User: The target is the SprT-like domain-containing protein from Nostocales, and the binder is a small two-helix protein.
Target sequence: MNLKTLQQSCQKWQQILKLMDWDVSVKVVSSEEIDDAEGLVTWDLGKKVADIKIAKPEEYSTDAMRPHNIEHTLVHELLHLHFAPFNVKAGLKATSQEQAINAIAEALVNLKKQR
Starting binder, the first template: NELKEYLAFLDRREKLFEILFREVSPEDNEKVEKAIRQFRRAFRALKRKVRKELKEEEEEEEE

Backbone model:
């Protein structure tokens, strides 16, 4: 997925997720820049500005062709913005919130794919 | 209390996400209801942990 397609997908998902009041930028970066994560979001809640970094898909396919789920990663990072007012950073609550975000992202992407 | 506010916030987000799921696929009720059950499981687990912590806090404060 090239950068233009990723930016268009982000705008479409902002509409689906009702995040159109956020100014979101998205970039493809090396996974090393984000500590070998698939994605990272940082935000300023007061300004409703966010930056999403998505790891290059080729950095995950060194031994076999397997799909890099960039769309799932993008939706996951966007969903953090819905939880930004209560940004839970540590403990069992943070882990449980991350699991809930992941479950929502997986379900939404799967529903859209099966359309 | 911040935990009470978080719990109310989570209830509002759960309702929001139910709306989002139904808007994504309005004609496929079976798949939508399955997806809603899946995310509700994770949300309920999160809410249980918050409620447990809230109850422990209230018991300590009232004693």
């Amino acid at each position: 997925m090239n950068l233009k397609t990723l930016q268009q997908s982000c705008q479409k998902w902002q509409q689906i997720l009702k995040l159109m009041d956020w100014d979101v930028s998205v970039k493809v970066v090396s996974s090393e820049e984000i500590d070998d994560a698939e994605g990272l979001v940082t935000w300023d809640l007061g300004k409703k500005v966010a930056d999403i970094k998505i790891a290059k898909p080729e950095e995950y396919s060194t031994d076999a062709m397997r799909p890099h789920n960039i769309e799932h990663t993008l939706v996951h990072e966007l969903l953090h913005l819905h939880f930004a007012p209560f940004n839970v950073k540590a403990g069992l609550k943070a882990t449980s919130q991350e699991q809930a975000i992941n479950a929502i992202a997986e379900a939404l992407v799967n529903l859209k794919k099966q359309r | 209390n911040e935990l009470k506010e978080y719990l109310a916030f989570l209830d509002r987000r759960e309702k929001l996400f139910e709306i989002l799921f139904r808007e994504v696929s309005p004609e496929d009720n079976e798949k939508v209801e399955k997806a809603i059950r899946q995310f509700r499981r994770a949300f309920r687990a999160l809410k249980r942990k918050v409620r447990k912590e809230l109850k422990e806090e209230e018991e300590e404060e009232e004693e």
Every structure and binding outcome discussed here is inferred from computation; nothing was measured. The first variant is K31N/E53W, with both edits in the binder's helix 2. Is it affinity-enhancing, affinity-reducing, or neutral toward the target?

Model: Predicted affinity-enhancing, so both edits enter the template. K31 only grazes the target's L111 and Q114, while N31 hydrogen-bonds to Q114. E53 forms a salt bridge with the target's K93; W53 gives that up and lies across L92, K93 and S96. The broad aromatic ring probably gains more surface than the lost charge pair was worth, but the edits came together, so neither can claim the credit.

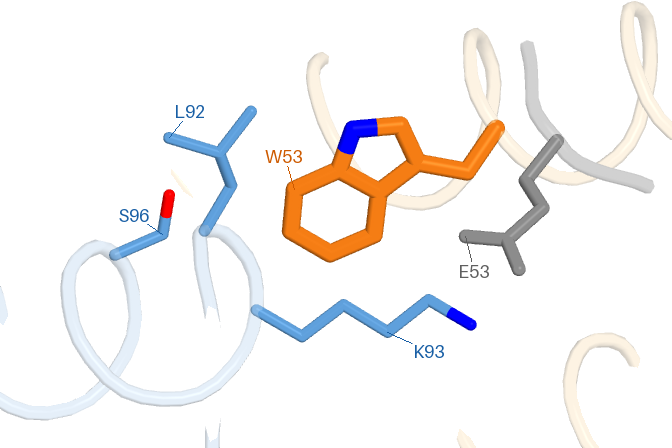
Close-up of E53W near the target's L92, K93 and S96, with the old side chain gray, the new one orange and the target's residues blue. In every panel, a dashed line is a polar contact in that particular model; the text goes by what most predictions agree on, which may be fewer bonds.

User: On that template, take Y6L alone, in helix 1. Does it compromise recognition of the target?

Model: Yes, recognition is predicted to be badly compromised, and Y6 stays. In the template, Y6 rests against the target's F86 and V88 and hydrogen-bonds to Q97. The model can't place the variant with any confidence, so L6 has no reliable contacts to compare. Leucine is greasy but has neither an aromatic ring nor a hydroxyl, so the likely loss is the bond to Q97 along with the ring's contact.

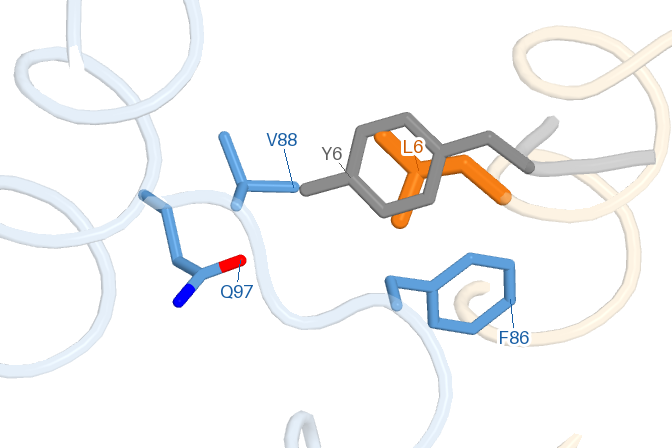
Close-up of Y6L, with the target's F86, V88 and Q97.

User: Next is Y6L/V32L, which adds an edit in helix 2. Relative to the template, is it a tighter or a looser binder?

Model: Much looser, by prediction, and the template is unchanged. V32 sits against the target's L111, and leucine would keep that spot greasy. Again the variant has no trustworthy placement, so what L32 does can't be read. Y6L is already predicted to be very costly by itself, which is probably enough to explain this result; V32L at least doesn't rescue it.

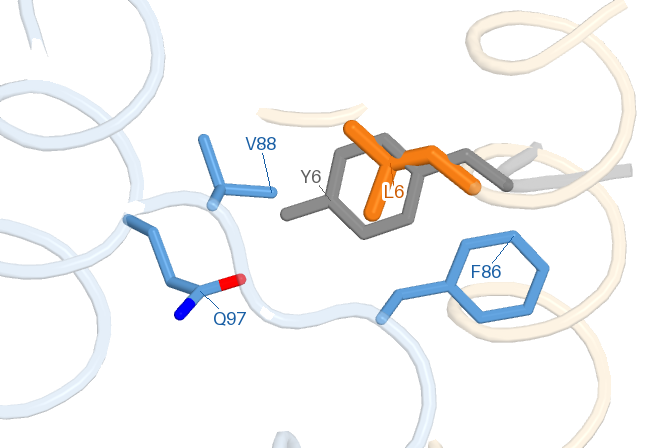
Close-up of Y6L, with the variant laid onto the earlier design's pose beside the target's F86, V88 and Q97.

User: How would you classify F17W/S25N/F43Y: affinity-enhancing, affinity-reducing, or neutral?

Model: Strongly affinity-reducing, as predicted, so none of it is kept. F17, in helix 1, is surrounded by the target's L79, H82, F83 and I104. F43, in helix 2, meets F83 and I104 as well, and S25, in the loop between the helices, touches L111 and R115. The variant's pose is too uncertain to show new contacts. Added bulk and polarity may suit these mostly greasy surroundings poorly, but the result can't be pinned on any one edit.

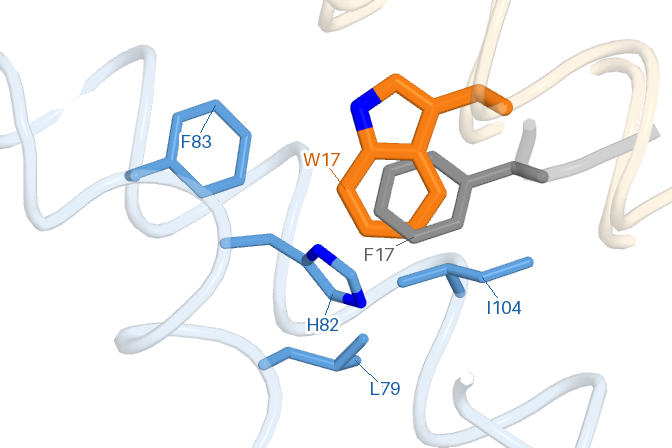
Close-up of F17W, with the target's L79, H82, F83 and I104.

User: Does Y6L/A35K/A42V compromise recognition? The last two edits are in helix 2.

Model: Yes, severely, according to the prediction, and the template stands. Y6 again loses its tyrosine. A35 lies against the target's L111, where K35 would bring a positive charge to a greasy neighbor. A42 lightly touches A100 and A103. No dependable pose shows where the new side chains go. Y6L is the likeliest main cause, given its predicted effect alone; the other two edits can't be judged from this.

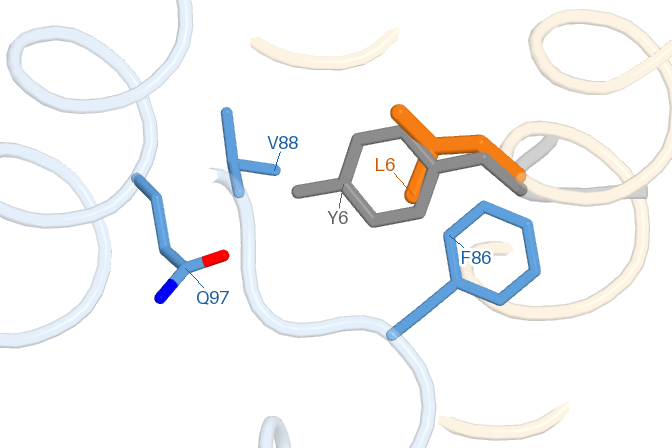
Close-up of Y6L, with the target's F86, V88 and Q97.

User: Now L20I alone, in helix 1. Is it a tighter or a looser binder than the template?

Model: Tighter, by prediction, and I20 joins the template. L20 rests on the target's L17 and K18; I20 keeps both and also reaches I16. Leucine and isoleucine are equally greasy and similar in size, so the branched shape probably just fits this patch better. The variant does lose N31's contact with Q114, but the predicted balance is still favorable. As a single edit, L20I earns this credit itself.

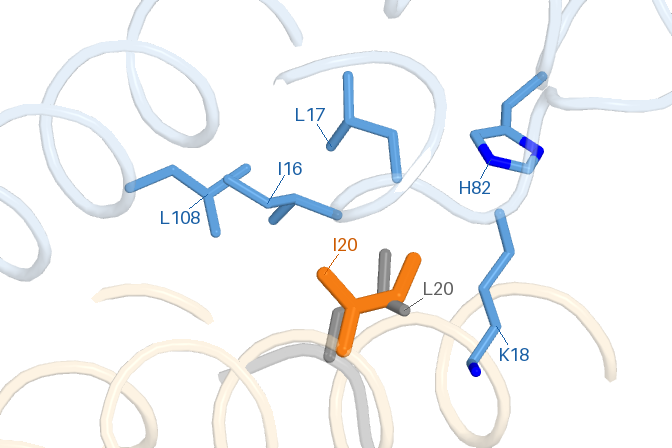
Close-up of L20I, with the target's I16, L17, K18, H82 and L108.

User: Classify K4E/A35V/E59A. K4 is in helix 1, the other two in helix 2.

Model: Strongly affinity-reducing, on the prediction, so all three edits are dropped. K4 and E59 have no lasting contact with the target, and neither do their replacements. V35 keeps A35's contact with the target's L111 and adds A107, while the binder's L16 picks up K18. Nothing there looks like a loss, so the contacts don't explain the large predicted drop, and the edits can't be separated.

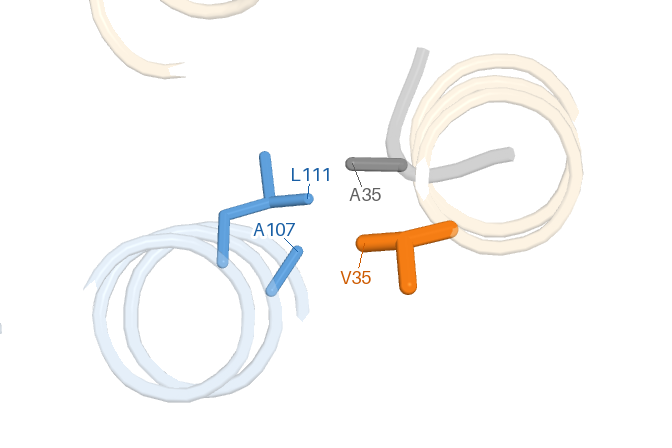
Close-up of A35V, with the target's A107 and L111.

User: Take F9H/V24I/E27D, with two edits in helix 1 and one in the loop. Is recognition compromised?

Model: No, recognition is predicted to improve, and all three edits go into the template. F9 sits against the target's F83, P85 and F86. H9 gives up F83, but its side chain hydrogen-bonds to the backbone of H82. V24 touches L111 and K112; I24 adds I16, and its own backbone hydrogen-bonds to R115. D27, like E27, stays clear of the target. Nearby, R13 now bonds to H82. A polar bond at 9 and a larger greasy side chain at 24 both plausibly help, though their shares are unknown.

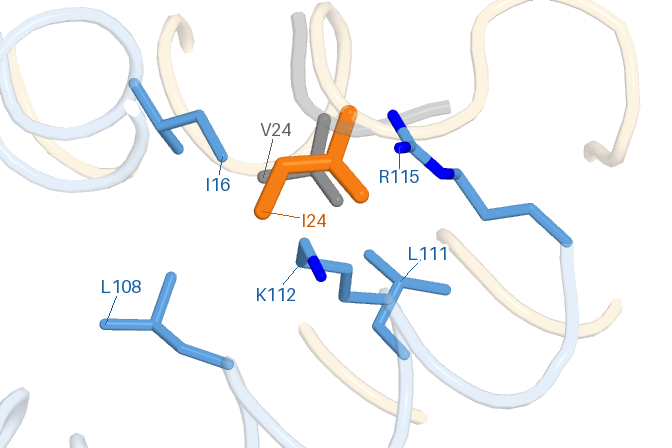
Close-up of V24I, with the target's I16, L108, L111, K112 and R115.

User: H9F/N29D/W53E puts the starting residues back at 9 and 53, and changes N29 in helix 2. Tighter or looser than the template?

Model: Looser, by prediction, so H9, N29 and W53 remain. F9 regains the target's F83 but loses the hydrogen bond to the backbone of H82, and R13's bond to H82 goes too. E53 restores the salt bridge with K93 but no longer touches S96. Position 29 has no lasting contact either way. The lost polar bonds around H82 are a likely reason, though the edits aren't isolated.

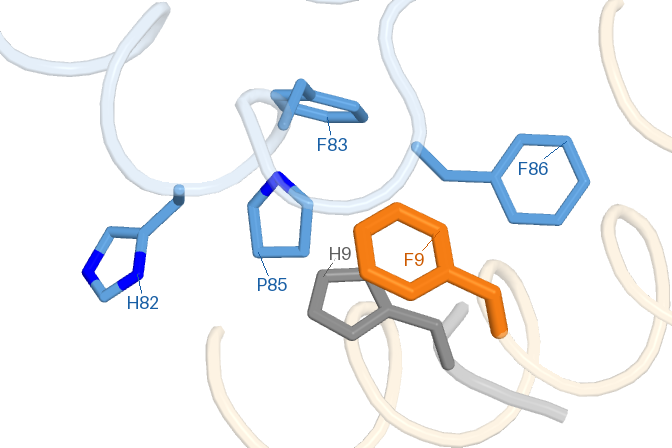
Close-up of H9F, with the target's H82, F83, P85 and F86.

User: How does S25A/K49V classify? One edit is in the loop, the other in helix 2.

Model: Affinity-reducing, the prediction says, and the template keeps S25 and K49. S25 lightly touches the target's L111 and R115; A25 settles on L111 alone. K49 brushes S96 and Q99, and V49 brushes only S96. W53 also trades S96 for L92. These shifts are small and explain little. Losing lysine's positive charge may matter, but that is a tentative reading of a paired change.

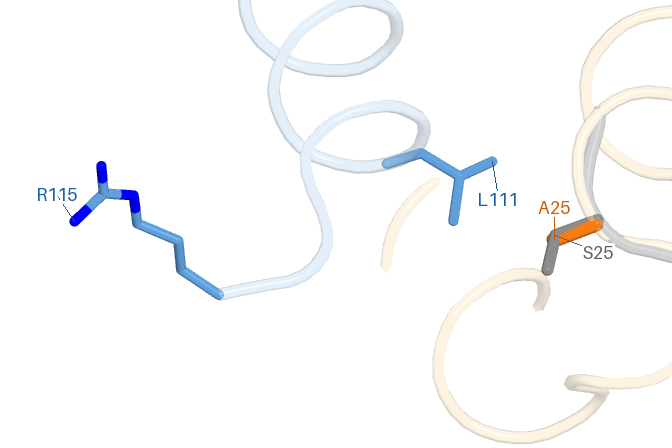
Close-up of S25A, with the target's L111 and R115.

User: Does Y6F/I20A/A42S compromise recognition?

Model: Yes, by a wide margin in the prediction, and nothing is carried forward. F6 keeps its ring against the target's F86 and gains F83, but loses V88 and the hydrogen bond to Q97. A20 still touches I16 but no longer L17 or K18. S42 grazes A100 and A103 much as A42 does. Phenylalanine lacks tyrosine's hydroxyl and alanine is smaller than isoleucine, so both losses probably contribute, in unknown proportion.

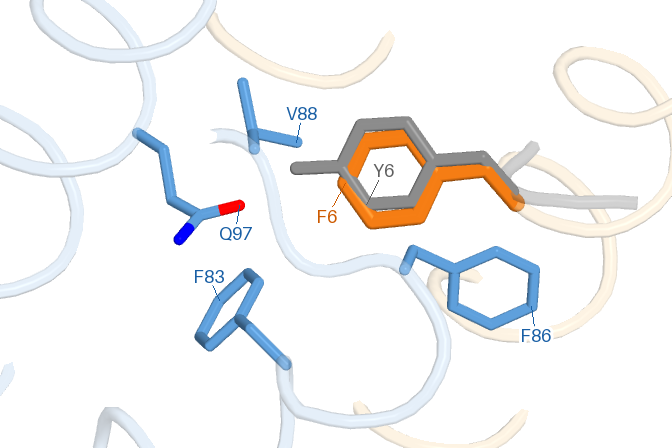
Close-up of Y6F, with the target's F83, F86, V88 and Q97.

User: Is L16H/V32A, with one edit in each helix, a tighter or a looser binder than the template?

Model: Looser, as modelled, so L16 and V32 stay. L16 rests on the target's K18, and H16 has no lasting contact. V32 sits firmly against L111, which A32 only grazes. There are gains elsewhere: Q38's side chain hydrogen-bonds to the backbone of A103, and N31 meets Q114. They don't appear to make up for the greasy surface lost at 16 and 32.

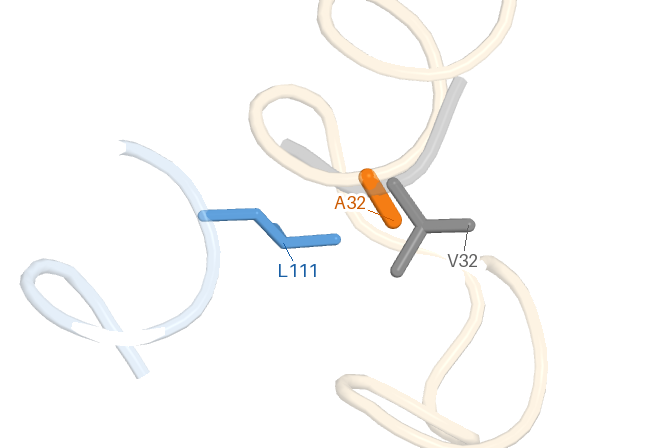
Close-up of V32A, with the target's L111.

User: Classify R13K/F21A/F39I, which has two edits in helix 1 and one in helix 2.

Model: Affinity-enhancing, by prediction, and the template takes all three. K13 keeps R13's hydrogen bond to the target's H82. F21 lies against A107 and L108, while A21 only skims L108 and L111. F39 rests on I104, and I39 merely brushes A107 and L108. In exchange, I20 and I24 both reach L108, and Q38 bonds to the backbone of A103. Trimming two bulky rings may let these neighbors sit closer, but that is an inference about the set, not any one edit.

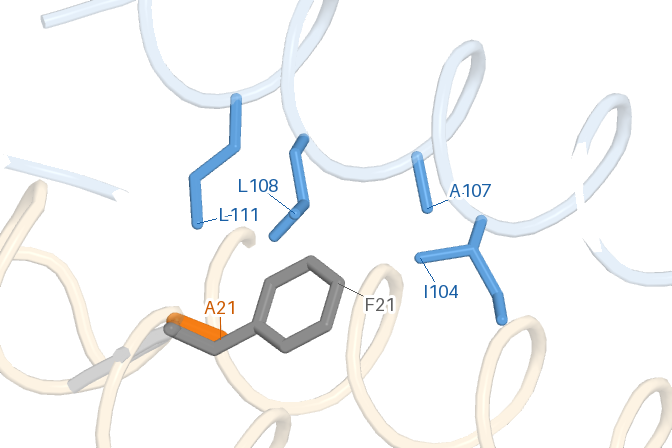
Close-up of F21A, with the target's I104, A107, L108 and L111.

User: With that template, does A21I/E23Q/K49F compromise recognition?

Model: Yes, recognition is predicted to suffer, and the edits are left out. I21 gains a firm contact with the target's L111. E23, in helix 1, has a salt bridge with K18, which Q23 replaces with a hydrogen bond. F49 still touches S96, as K49 does. Meanwhile I20 loses L108 and V32 loses L111. Giving up the charge pairing with K18 is a plausible cost, though the three edits can't be told apart.

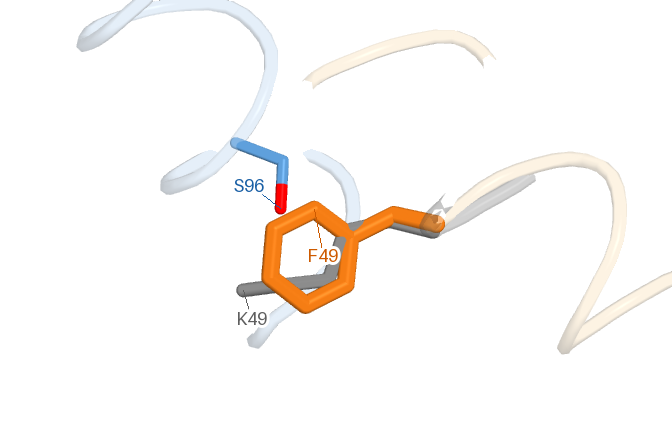
Close-up of K49F, with the target's S96.

User: S25A/W53E next. Tighter or looser than the template?

Model: Neither; predicted affinity matches the template, which stays as it is. A25 keeps S25's contact with the target's L111 and adds R115. W53 touches L92 here, whereas E53 forms a salt bridge with K93, and the binder's L3 and V50 also come to rest on K93. The charge pair probably offsets the lost aromatic contact, so this edge of the interface seems to accept either solution.

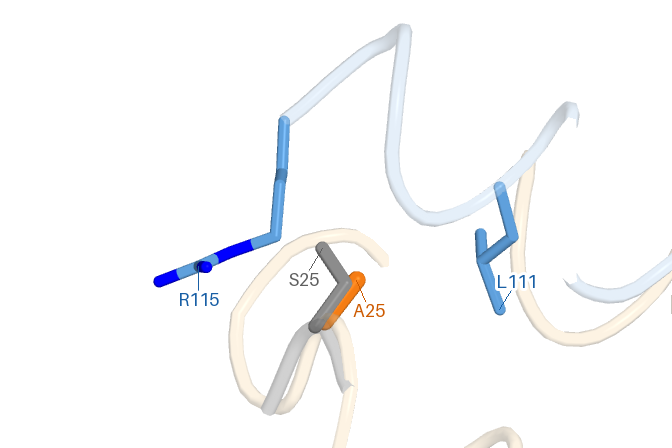
Close-up of S25A, with the target's L111 and R115.

User: How would you classify F17Y/I24M/A42W?

Model: Strongly affinity-reducing, in the prediction, so the template is unchanged. Y17 keeps the target's L79, H82 and I104 and even adds a hydrogen bond to H82. M24 gains W13 but loses the backbone bond to R115. W42 spreads from A100 onto Q99 and A103. Around them, K13 loses its bond to H82, I20 loses K18 and A35 loses L111. A large ring in place of a small alanine may be disturbing its neighbors, but the edits aren't separated.

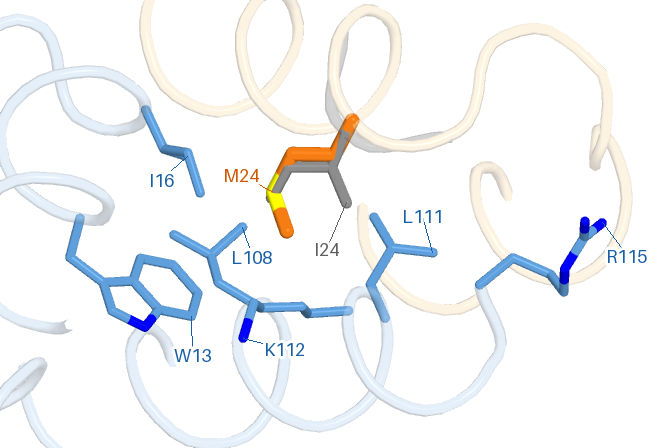
Close-up of I24M, with the target's W13, I16, L108, L111, K112 and R115.

User: Does I24W/N31D/K49M compromise recognition?

Model: Yes, the prediction is weaker recognition, and I24, N31 and K49 stay. W24 keeps the backbone bond to the target's R115 and touches its side chain, but loses L108. D31 meets Q114 more firmly than N31 does. M49 only skims S96, where K49 has a firmer contact. I20 also loses L108, and V32 loses L111. Tryptophan may simply be too big for the space isoleucine fills, though the other edits could share the blame.

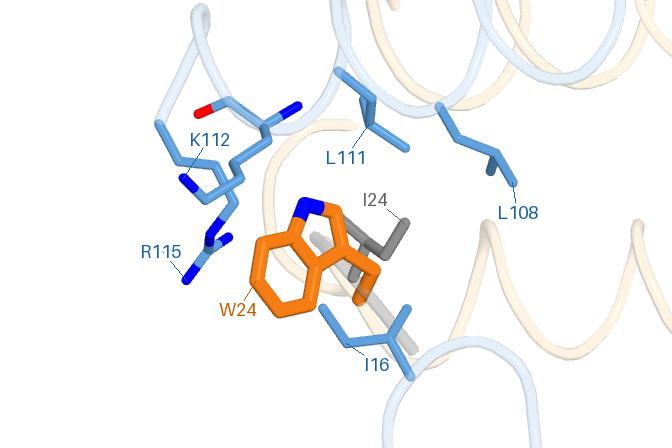
Close-up of I24W, with the target's I16, L108, L111, K112 and R115.

User: And S25V/Q38F/F43E, with the last two in helix 2: tighter or looser than the template?

Model: Looser, by prediction, and none of the edits is adopted. V25 keeps the target's L111 and adds R115. Q38 hydrogen-bonds to E106 and to the backbone of A103; F38 still touches both residues, and A107, but makes neither bond. E43 holds on to I104 and loses F83. Lost polar bonds at 38 and a negative charge in a greasy spot at 43 are both likely costs, and they can't be weighed separately.

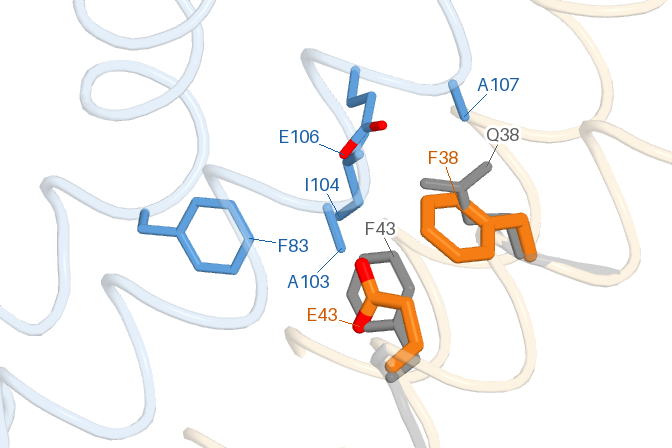
Close-up of Q38F and F43E, with the target's F83, A103, I104, E106 and A107.

User: Which design is the overall best, then?

Model: It is the template formed by R13K/F21A/F39I, which also carries K31N, E53W, L20I, F9H, V24I and E27D. It is predicted to bind far better than the starting design, with a confidently modelled interface.
Final binder sequence: NELKEYLAHLDRKEKLFEIIAREISPDDNENVEKAIRQIRRAFRALKRKVRKWLKEEEEEEEE

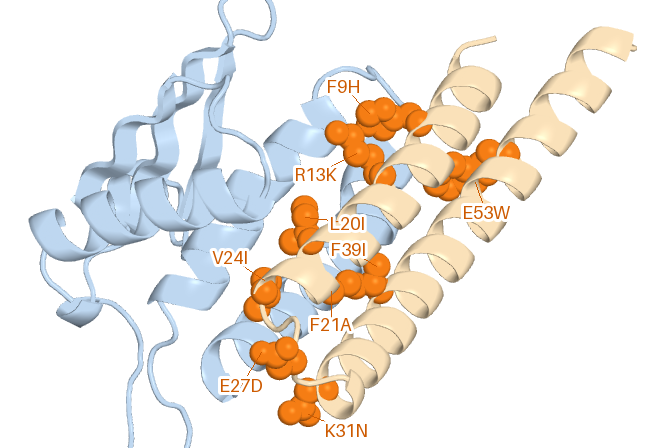
The whole final complex, with the target pale blue, the binder pale orange and the side chains that differ from the start shown as orange spheres.

User: What does this target want from a binder?

Model: The predictions favor a tyrosine at 6 above all: its ring meets the target's F86 and V88, its side chain bonds to Q97, and leucine alone is predicted to be very costly. Phenylalanine also fares badly, though in company with other edits.

Along helix 1, isoleucine at 20 has the clearest support, as the one improvement made by a single edit. Isoleucine at 24 also looks suitable against I16, L108 and L111, while methionine and tryptophan there appear only in weaker sets. Near H82, the predictions favor histidine at 9 and a basic residue at 13. A negative charge at 23 suits K18.

On helix 2, glutamine at 38 offers polar bonds to A103 and E106, and valine at 32 and alanine at 35 cover L111. Phenylalanines at 17 and 43 fill the greasy area around F83 and I104. Position 53 is flexible: tryptophan beside L92 or glutamate paired with K93 can serve.

What to avoid is less certain, because most failures mix several edits. The safer course is to keep polar or charged groups out of the greasy contacts at 17 and 43, to leave A42 and K49 alone, and not to trade away the bonds to Q97, H82 and K18 for a little more greasy surface.